Changes to a nanobody designed against ClpS

Target, the ATP-dependent Clp protease adapter protein ClpS from Helicobacter pylori: MKMHQIPTPTMSQVIMLNDSITTAEFMVSALRDFFDKPLEEAQKLMLSIHRDGDGVCGVYPYEIAIYKAVCVRDKARARFPLRLMVQEVK

Starting nanobody, numbered sequentially along the chain: EVKLVESGGGLVQPGGSLRLSCAASGFTTSIAVMGWYRQTPGKQRDLVADIIGSRGTIYGDSVKGRFTISRDNTKNTVYLQMNSLKPEDTAVYYCAAATPLDITEPYWGQGTQVTVSS

Structure prediction before any mutation:
């Protein structure tokens, strides 16, 4: 019987970018619905994204991070130019 | 140079099937998501299907159960199997691919026409 090693999953952060069109209400709802933020935390994060230009929505295994970012993109695309990035955490 | 090349479009009768292919080349980083979008004149491009990694799929509501997206990572190729086609599926179908550096700004193919008509 051979032991094999399972590689450590690559962890990635989802980054949400501020823009002048996407509403605070949409950003908060996305943070709650897709990134599991409680309401108060989502509101604080939205404000910090607005202030700082971007913010980290959460940290996940790579494919999960991509899936979450795509879900937000697809919900926003008819209404808002919301941009998201996925970046490996080192 | 990044290139997305679609093929497989054409004219088909209602109830018929088509298989679209999209080959990606020129990417220097991984492709995070590939997918298919469609557009009729005067409207924005609508999601048909996305495929993420090895197993994540998302479908537009009007195509669930009829269309299947798949991916051959050895060839950087994505496929769309379209069954039970209806006249309402008539559109230009675009392949899209995005990298992790910008999930929201995909690269687009030139589009392939699918026409479903009696």

Nothing was measured at the bench; all structures and effects on binding were computed predictions.

1. The first mutant changed the binder's Ser30 to Tyr in CDR1 and Ile58 to Tyr in CDR2. Ser30 had grazed target Tyr62, while Ile58 had rested against target Tyr67 and Val70. The mutant was predicted to bind far less tightly than the starting nanobody, which remained the working design. It could not be placed reliably on the target, so its contacts offered no explanation, and neither change could be blamed alone.

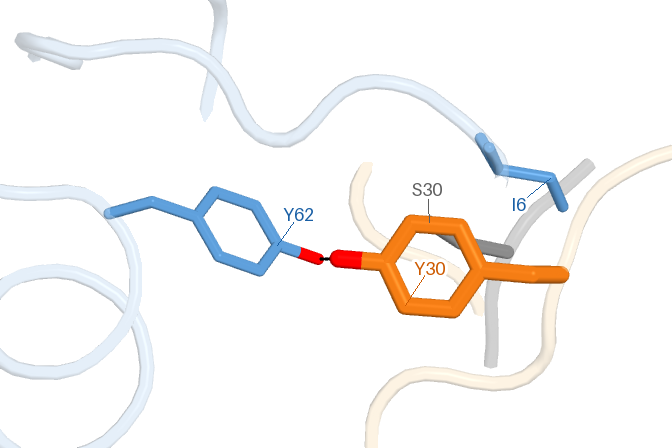
Ser30 to Tyr is shown near target Ile6 and Tyr62, with the old side chain gray, the new one orange and target residues blue. Here and below, any dashes link polar atoms that lie close in one sampled model; the text goes by what most predictions agree on, which may be fewer bonds.

2. This mutant combined Ile52 to Met in CDR2 with Ile103 to Met in CDR3. Ile52 had touched Ile66, Tyr67 and Val70 on a target helix. Ile103 had touched target Ala69 and Val70, its backbone hydrogen-bonding to Arg73 and Leu84. Predicted affinity probably declined, and the pair was dropped. Both methionines lost target Val70, although Met103 reached Ile66 and the strand from Leu84 to Val86. Flexible, unbranched chains may have fitted the helix less snugly than branched ones.

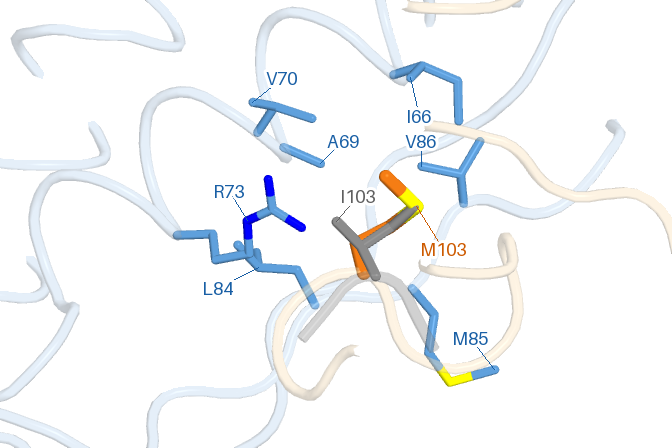
Ile103 to Met is shown among target Ile66, Ala69, Val70, Arg73 and Leu84 through Val86.

3. The change Ile58 to Trp replaced the binder side chain lying against target Tyr67 and Val70. The computed verdict was destabilizing for binding, so Ile58 stayed. Trp58 found no lasting contact, and binder Tyr37 and Ile103 lost their hydrogen bonds to target Arg73. A large aromatic ring probably fitted poorly here, a reading also consistent with the earlier mutant carrying Tyr58.

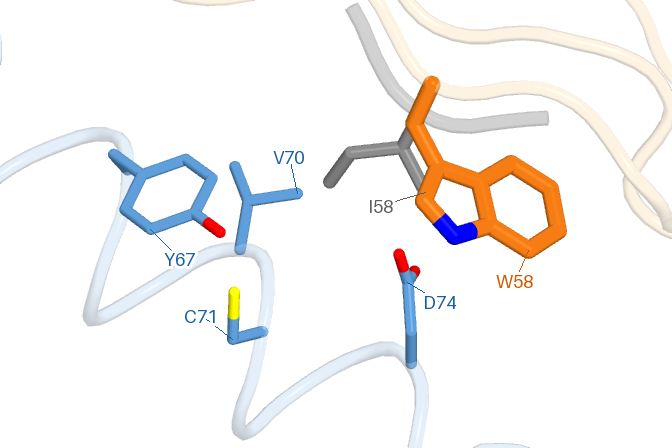
Ile58 to Trp is shown beside target Tyr67, Val70, Cys71 and Asp74.

4. The binder next received Ile52 to Val, shortening a side chain that touched target Ile66, Tyr67 and Val70. The predicted outcome for binding was essentially no change, and the mutant was not adopted. Val52 kept the same partners, suggesting that the extra carbon was dispensable. Elsewhere, gains such as a hydrogen bond from binder Tyr37 to target Asp74 accompanied losses such as the salt bridge from binder Asp102 to target Arg83.

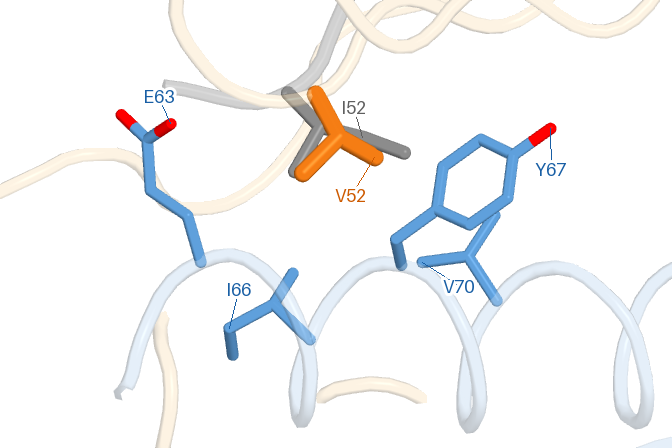
Ile52 to Val is shown with target Glu63, Ile66, Tyr67 and Val70.

5. Asp50 to Trp in CDR2 and Pro100 to Tyr in CDR3 were evaluated together. Asp50 had formed a salt bridge with target Arg73, close to the like-charged Asp74. Pro100 had touched target Tyr62 and Val86, sharing a backbone hydrogen bond with the latter. This binder was expected to bind far more weakly than the working design and was discarded. Its placement was too uncertain to interpret. Losing a charge pair or adding bulk could have been responsible.

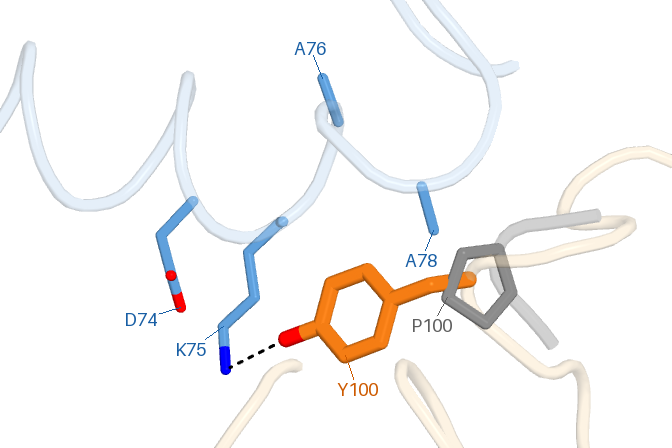
Pro100 to Tyr is shown near target Asp74, Lys75, Ala76 and Ala78, with the old binder laid onto the new pose.

6. This mutant paired Gly56 to Tyr in CDR2 with Leu101 to Pro in CDR3. Gly56 had lacked a steady partner, and Leu101 had only brushed target Met85. Against the target, the mutant was predicted to perform far better, and it became the working design. Tyr56 lay against target Glu63 and Tyr67, while Pro101 took over from binder Pro100 the backbone hydrogen bond with target Val86. The tyrosine plausibly covered unused helix surface, and proline, which restricts backbone rotation, may have steadied the loop beside the strand. Their contributions could not be separated.

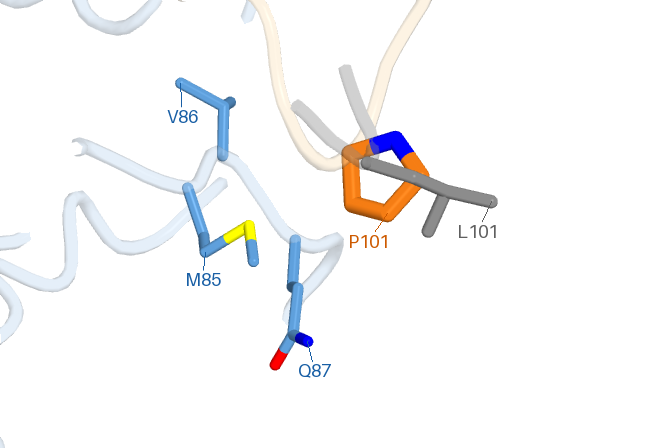
Leu101 to Pro is shown alongside target Met85, Val86 and Gln87.

7. Ile52 to Val was combined with Glu105 to Asn in CDR3. Ile52 still touched target Ile66, Tyr67 and Val70, whereas Glu105 had no persistent contact. The mutant was predicted to bind more tightly than the working design, and both changes were carried forward. The contacts stayed the same and did not explain the gain. Valine's earlier neutrality pointed toward position 105, but that comparison came from a different background.

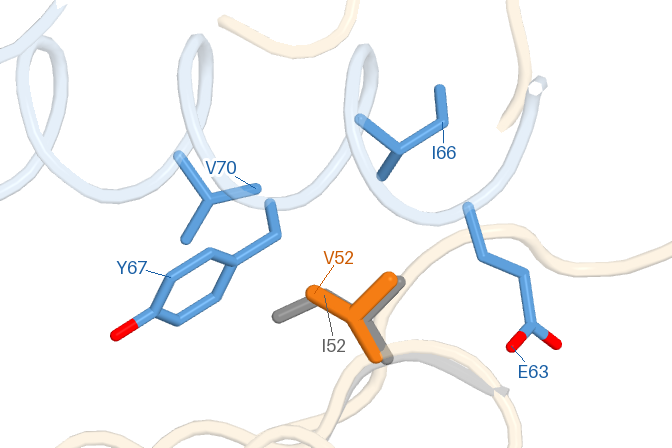
Ile52 to Val is shown against target Glu63, Ile66, Tyr67 and Val70.

8. The CDR3 change Asp102 to Val replaced a residue that formed a salt bridge with target Arg83 and leaned on Met85. Computed affinity declined from that of the working design, so Asp102 stayed. Valine kept the Met85 contact but no longer engaged Arg83, and binder Ile103 slipped off target Ala69 and Val70. Leaving the arginine unpartnered may have contributed, along with the shifted packing next door.

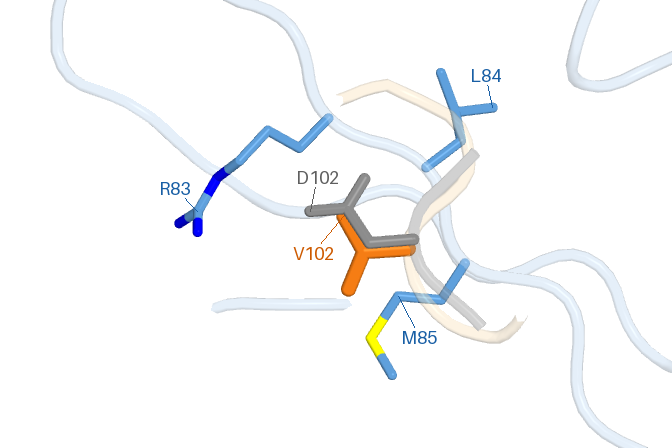
Asp102 to Val is shown beside target Arg83, Leu84 and Met85.

9. Asp102 to Trp put a large ring at the same binder position, where aspartate had met target Arg83 and Met85. The modelled effect on binding was destabilizing, and the change was dropped. Trp102 touched target Leu17, Arg83 and Met85, and binder Ile103 also gained contacts. In this background, the broader packing apparently did not repay the lost salt bridge.

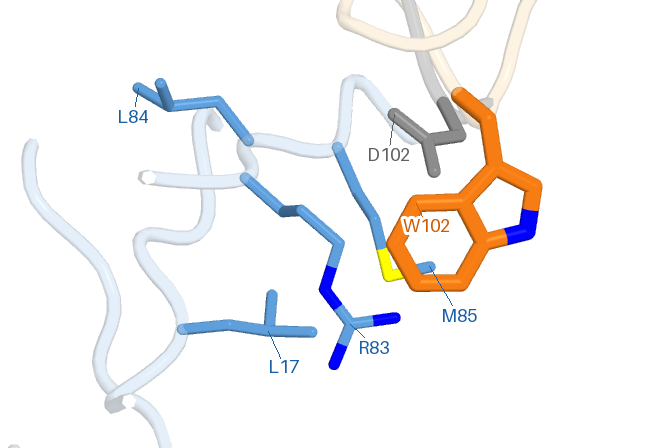
Asp102 to Trp is shown with target Leu17, Arg83, Leu84 and Met85.

10. In CDR2, Arg55 to Lys altered a residue that only skimmed target Glu63. The predicted outcome for binding was no appreciable change, and Arg55 was retained. Lysine made the same marginal contact. Exchanging one long, positive side chain for another at the rim probably left the local chemistry much as it was.

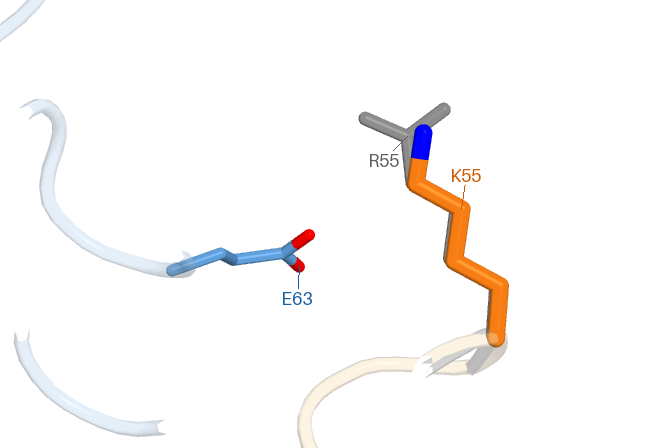
Arg55 to Lys is shown near target Glu63.

11. Asp102 to Val and Ile103 to Val were evaluated as a pair. Asp102 had engaged target Arg83 and Met85, while Ile103 had nestled against target Ala69, Val70 and Arg73. This binder was computed to bind more weakly than the working design and was set aside. The salt bridge disappeared, and Val103 made backbone hydrogen bonds with target Arg73 and Leu84 but lost the packing. Valine may have been too short there, although Val102 alone had already produced a decline.

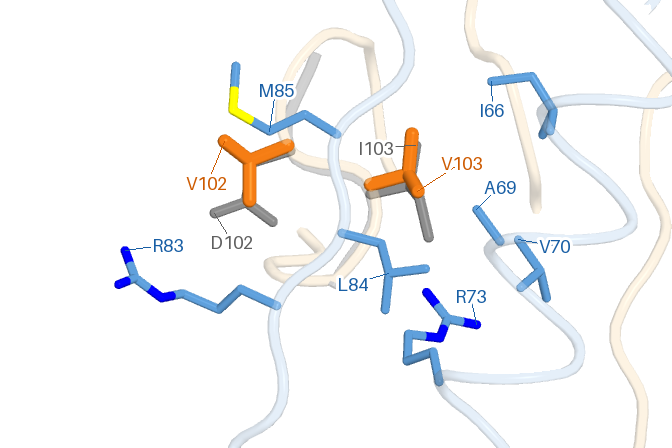
Asp102 to Val and Ile103 to Val are shown with target Ala69, Val70, Arg73 and Arg83 through Met85.

12. Pro106 to Glu changed a CDR3 residue that had lightly touched target Arg73. The mutant was predicted to perform better against the target and became the working design. Glu106 lay along target Arg73 and formed salt bridges with both Arg73 and Arg77. Binder Tyr37 also gained a hydrogen bond to target Arg77, while binder Arg45 lost its backbone bond there. The target arginines, about a helical turn apart, likely offered a positive patch well suited to a carboxylate.

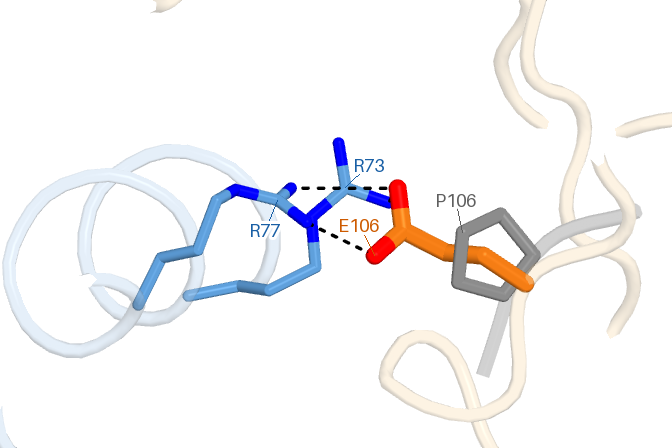
Pro106 to Glu is shown with target Arg73 and Arg77.

13. Gly53 to Arg added a long side chain in CDR2, where glycine had scarcely reached target Glu63. The mutant was predicted to bind slightly less tightly than the working design and was not kept. Arg53 touched target Tyr62 and Glu63 without forming a salt bridge, while binder Val52 and Ile103 both lost target Val70. Contact at the edge may have come at the expense of central packing.

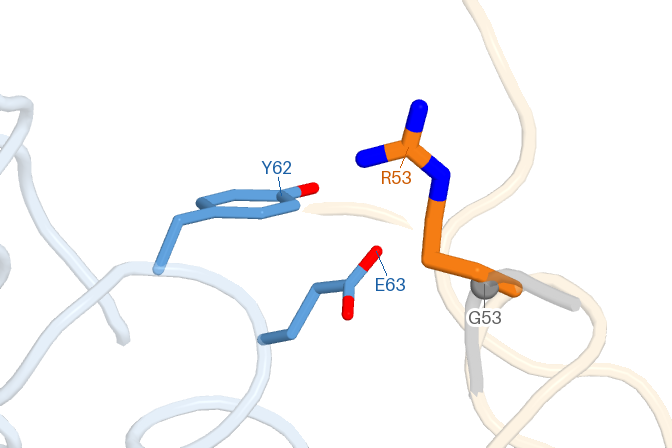
Gly53 to Arg is shown beside target Tyr62 and Glu63.

14. Ala32 to Val enlarged a CDR1 residue that sat against target Ile66. Predicted affinity fell below that of the working design, so Ala32 stayed. Val32 touched target Tyr62 as well as Ile66, but binder Thr104 lost its hydrogen bond to the backbone of target Leu84. The added bulk may have nudged the binder out of its preferred seating, though the contacts gave no firm explanation.

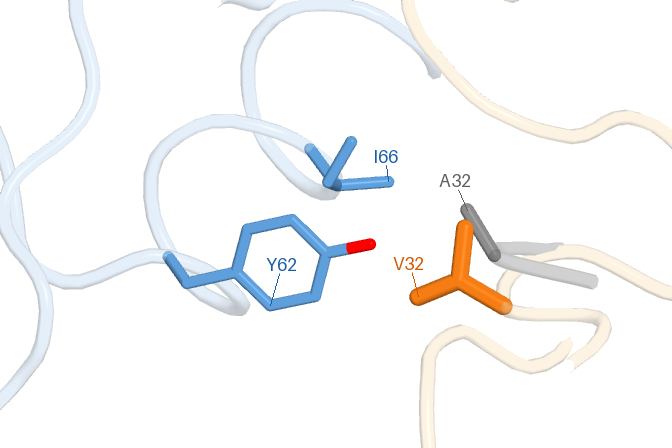
Ala32 to Val is shown against target Tyr62 and Ile66.

15. Asn105 to Glu restored the original residue at a binder position with no regular target contact. The computed verdict was neutral for binding, and Asn105 remained. Glu105 likewise found no partner, and binder Thr104 again lost its hydrogen bond to target Leu84, suggesting that this bond was not decisive alone. The result also cautioned against crediting the seventh mutant's gain to asparagine by itself.

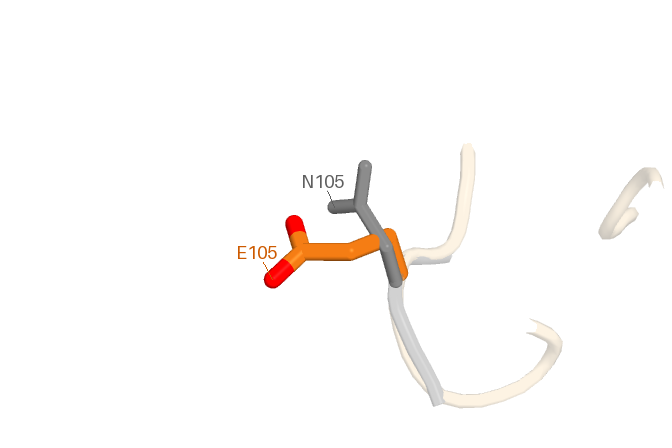
Asn105 to Glu is shown with no target residue close enough to draw.

16. The binder received Arg55 to His and Asp102 to Leu. In the current working design, Arg55 formed a salt bridge with target Glu63, and Asp102 paired with target Arg83 and touched Met85. Predicted binding was about unchanged, and neither change was adopted. His55 had no steady partner, while Leu102 rested against target Arg83. The contacts did not clearly explain why losing these salt bridges was tolerated. New hydrogen bonds, from binder Asn105 to target Arg73 and from the backbone of binder Arg45 to target Arg77, may have compensated.

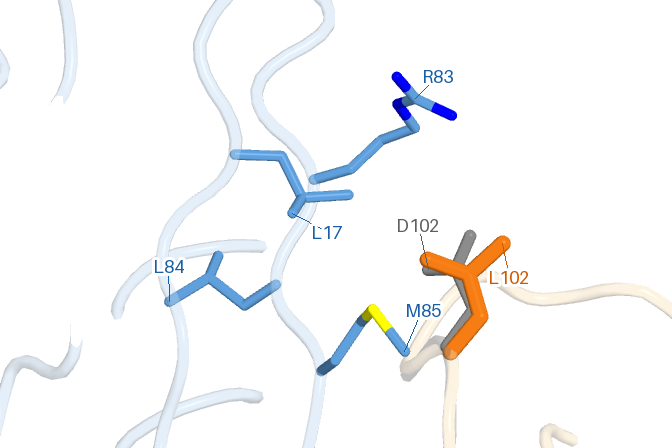
Asp102 to Leu is shown among target Leu17, Arg83, Leu84 and Met85.

17. Thr29 to Val in CDR1 was evaluated with Asn105 to Asp in CDR3. Neither old residue had made sustained contact with the target. This binder was expected to bind more weakly than the working design, which was kept. The new residues also lacked partners, but binder Ala32 lost target Ile66 and binder Pro100 lost target Tyr62, while binder Ser54 gained hydrogen bonds to target Glu63. This suggested an indirect shift in seating that could not be assigned to either change.

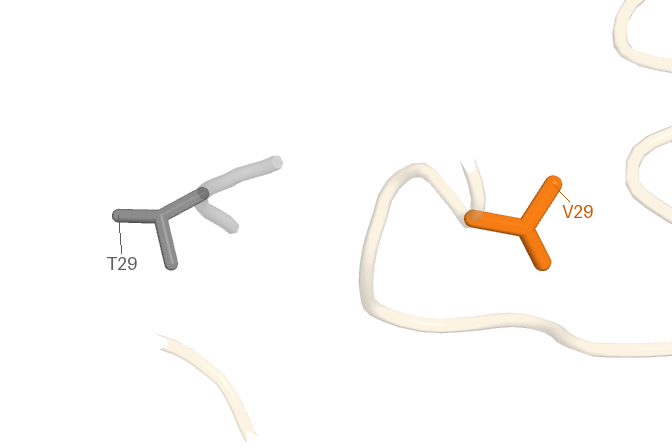
Thr29 to Val is shown with the old binder laid onto the new pose and no target residue near enough to draw.

The best design overall carried Ile52 to Val, Gly56 to Tyr, Leu101 to Pro, Glu105 to Asn and Pro106 to Glu. It was predicted to bind far better than the starting nanobody, and its interface was modelled with confidence.

Final sequence: EVKLVESGGGLVQPGGSLRLSCAASGFTTSIAVMGWYRQTPGKQRDLVADIVGSRYTIYGDSVKGRFTISRDNTKNTVYLQMNSLKPEDTAVYYCAAATPPDITNEYWGQGTQVTVSS

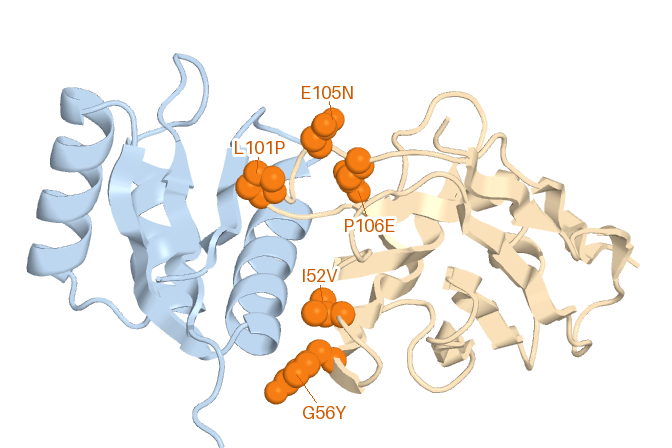
The whole final complex is shown with the target pale blue, the binder pale orange and side chains that differ from the start as orange spheres.

The predictions favored a binder that covered the target helix around Ile66, Tyr67 and Val70 with compact hydrophobic side chains: Ala32, Val33, Val or Ile at 52, Ile58 and Ile103. They also favored the binder pair of an aromatic Tyr56 beside that patch and a rigid Pro101 against the target strand, where CDR3 made backbone hydrogen bonds with Leu84 and Val86.

Around this core, the predictions favored acidic and polar partners for the target's arginines. Binder Asp50 met Arg73, binder Glu106 and Tyr37 met Arg73 and Arg77, and binder Asp102 met Arg83, although leucine at 102 was tolerated in one combination. Binder position 55 was forgiving, and 105 accepted Asn or Glu. The predictions argued against large rings at binder position 58, added bulk at 32 and more mildly at 53, Val or Trp at 102, aromatics at 50 and 100 together, and probably methionines at 52 and 103 together. Extra contacts elsewhere did not improve predicted binding when the binder gave up packing on target Val70.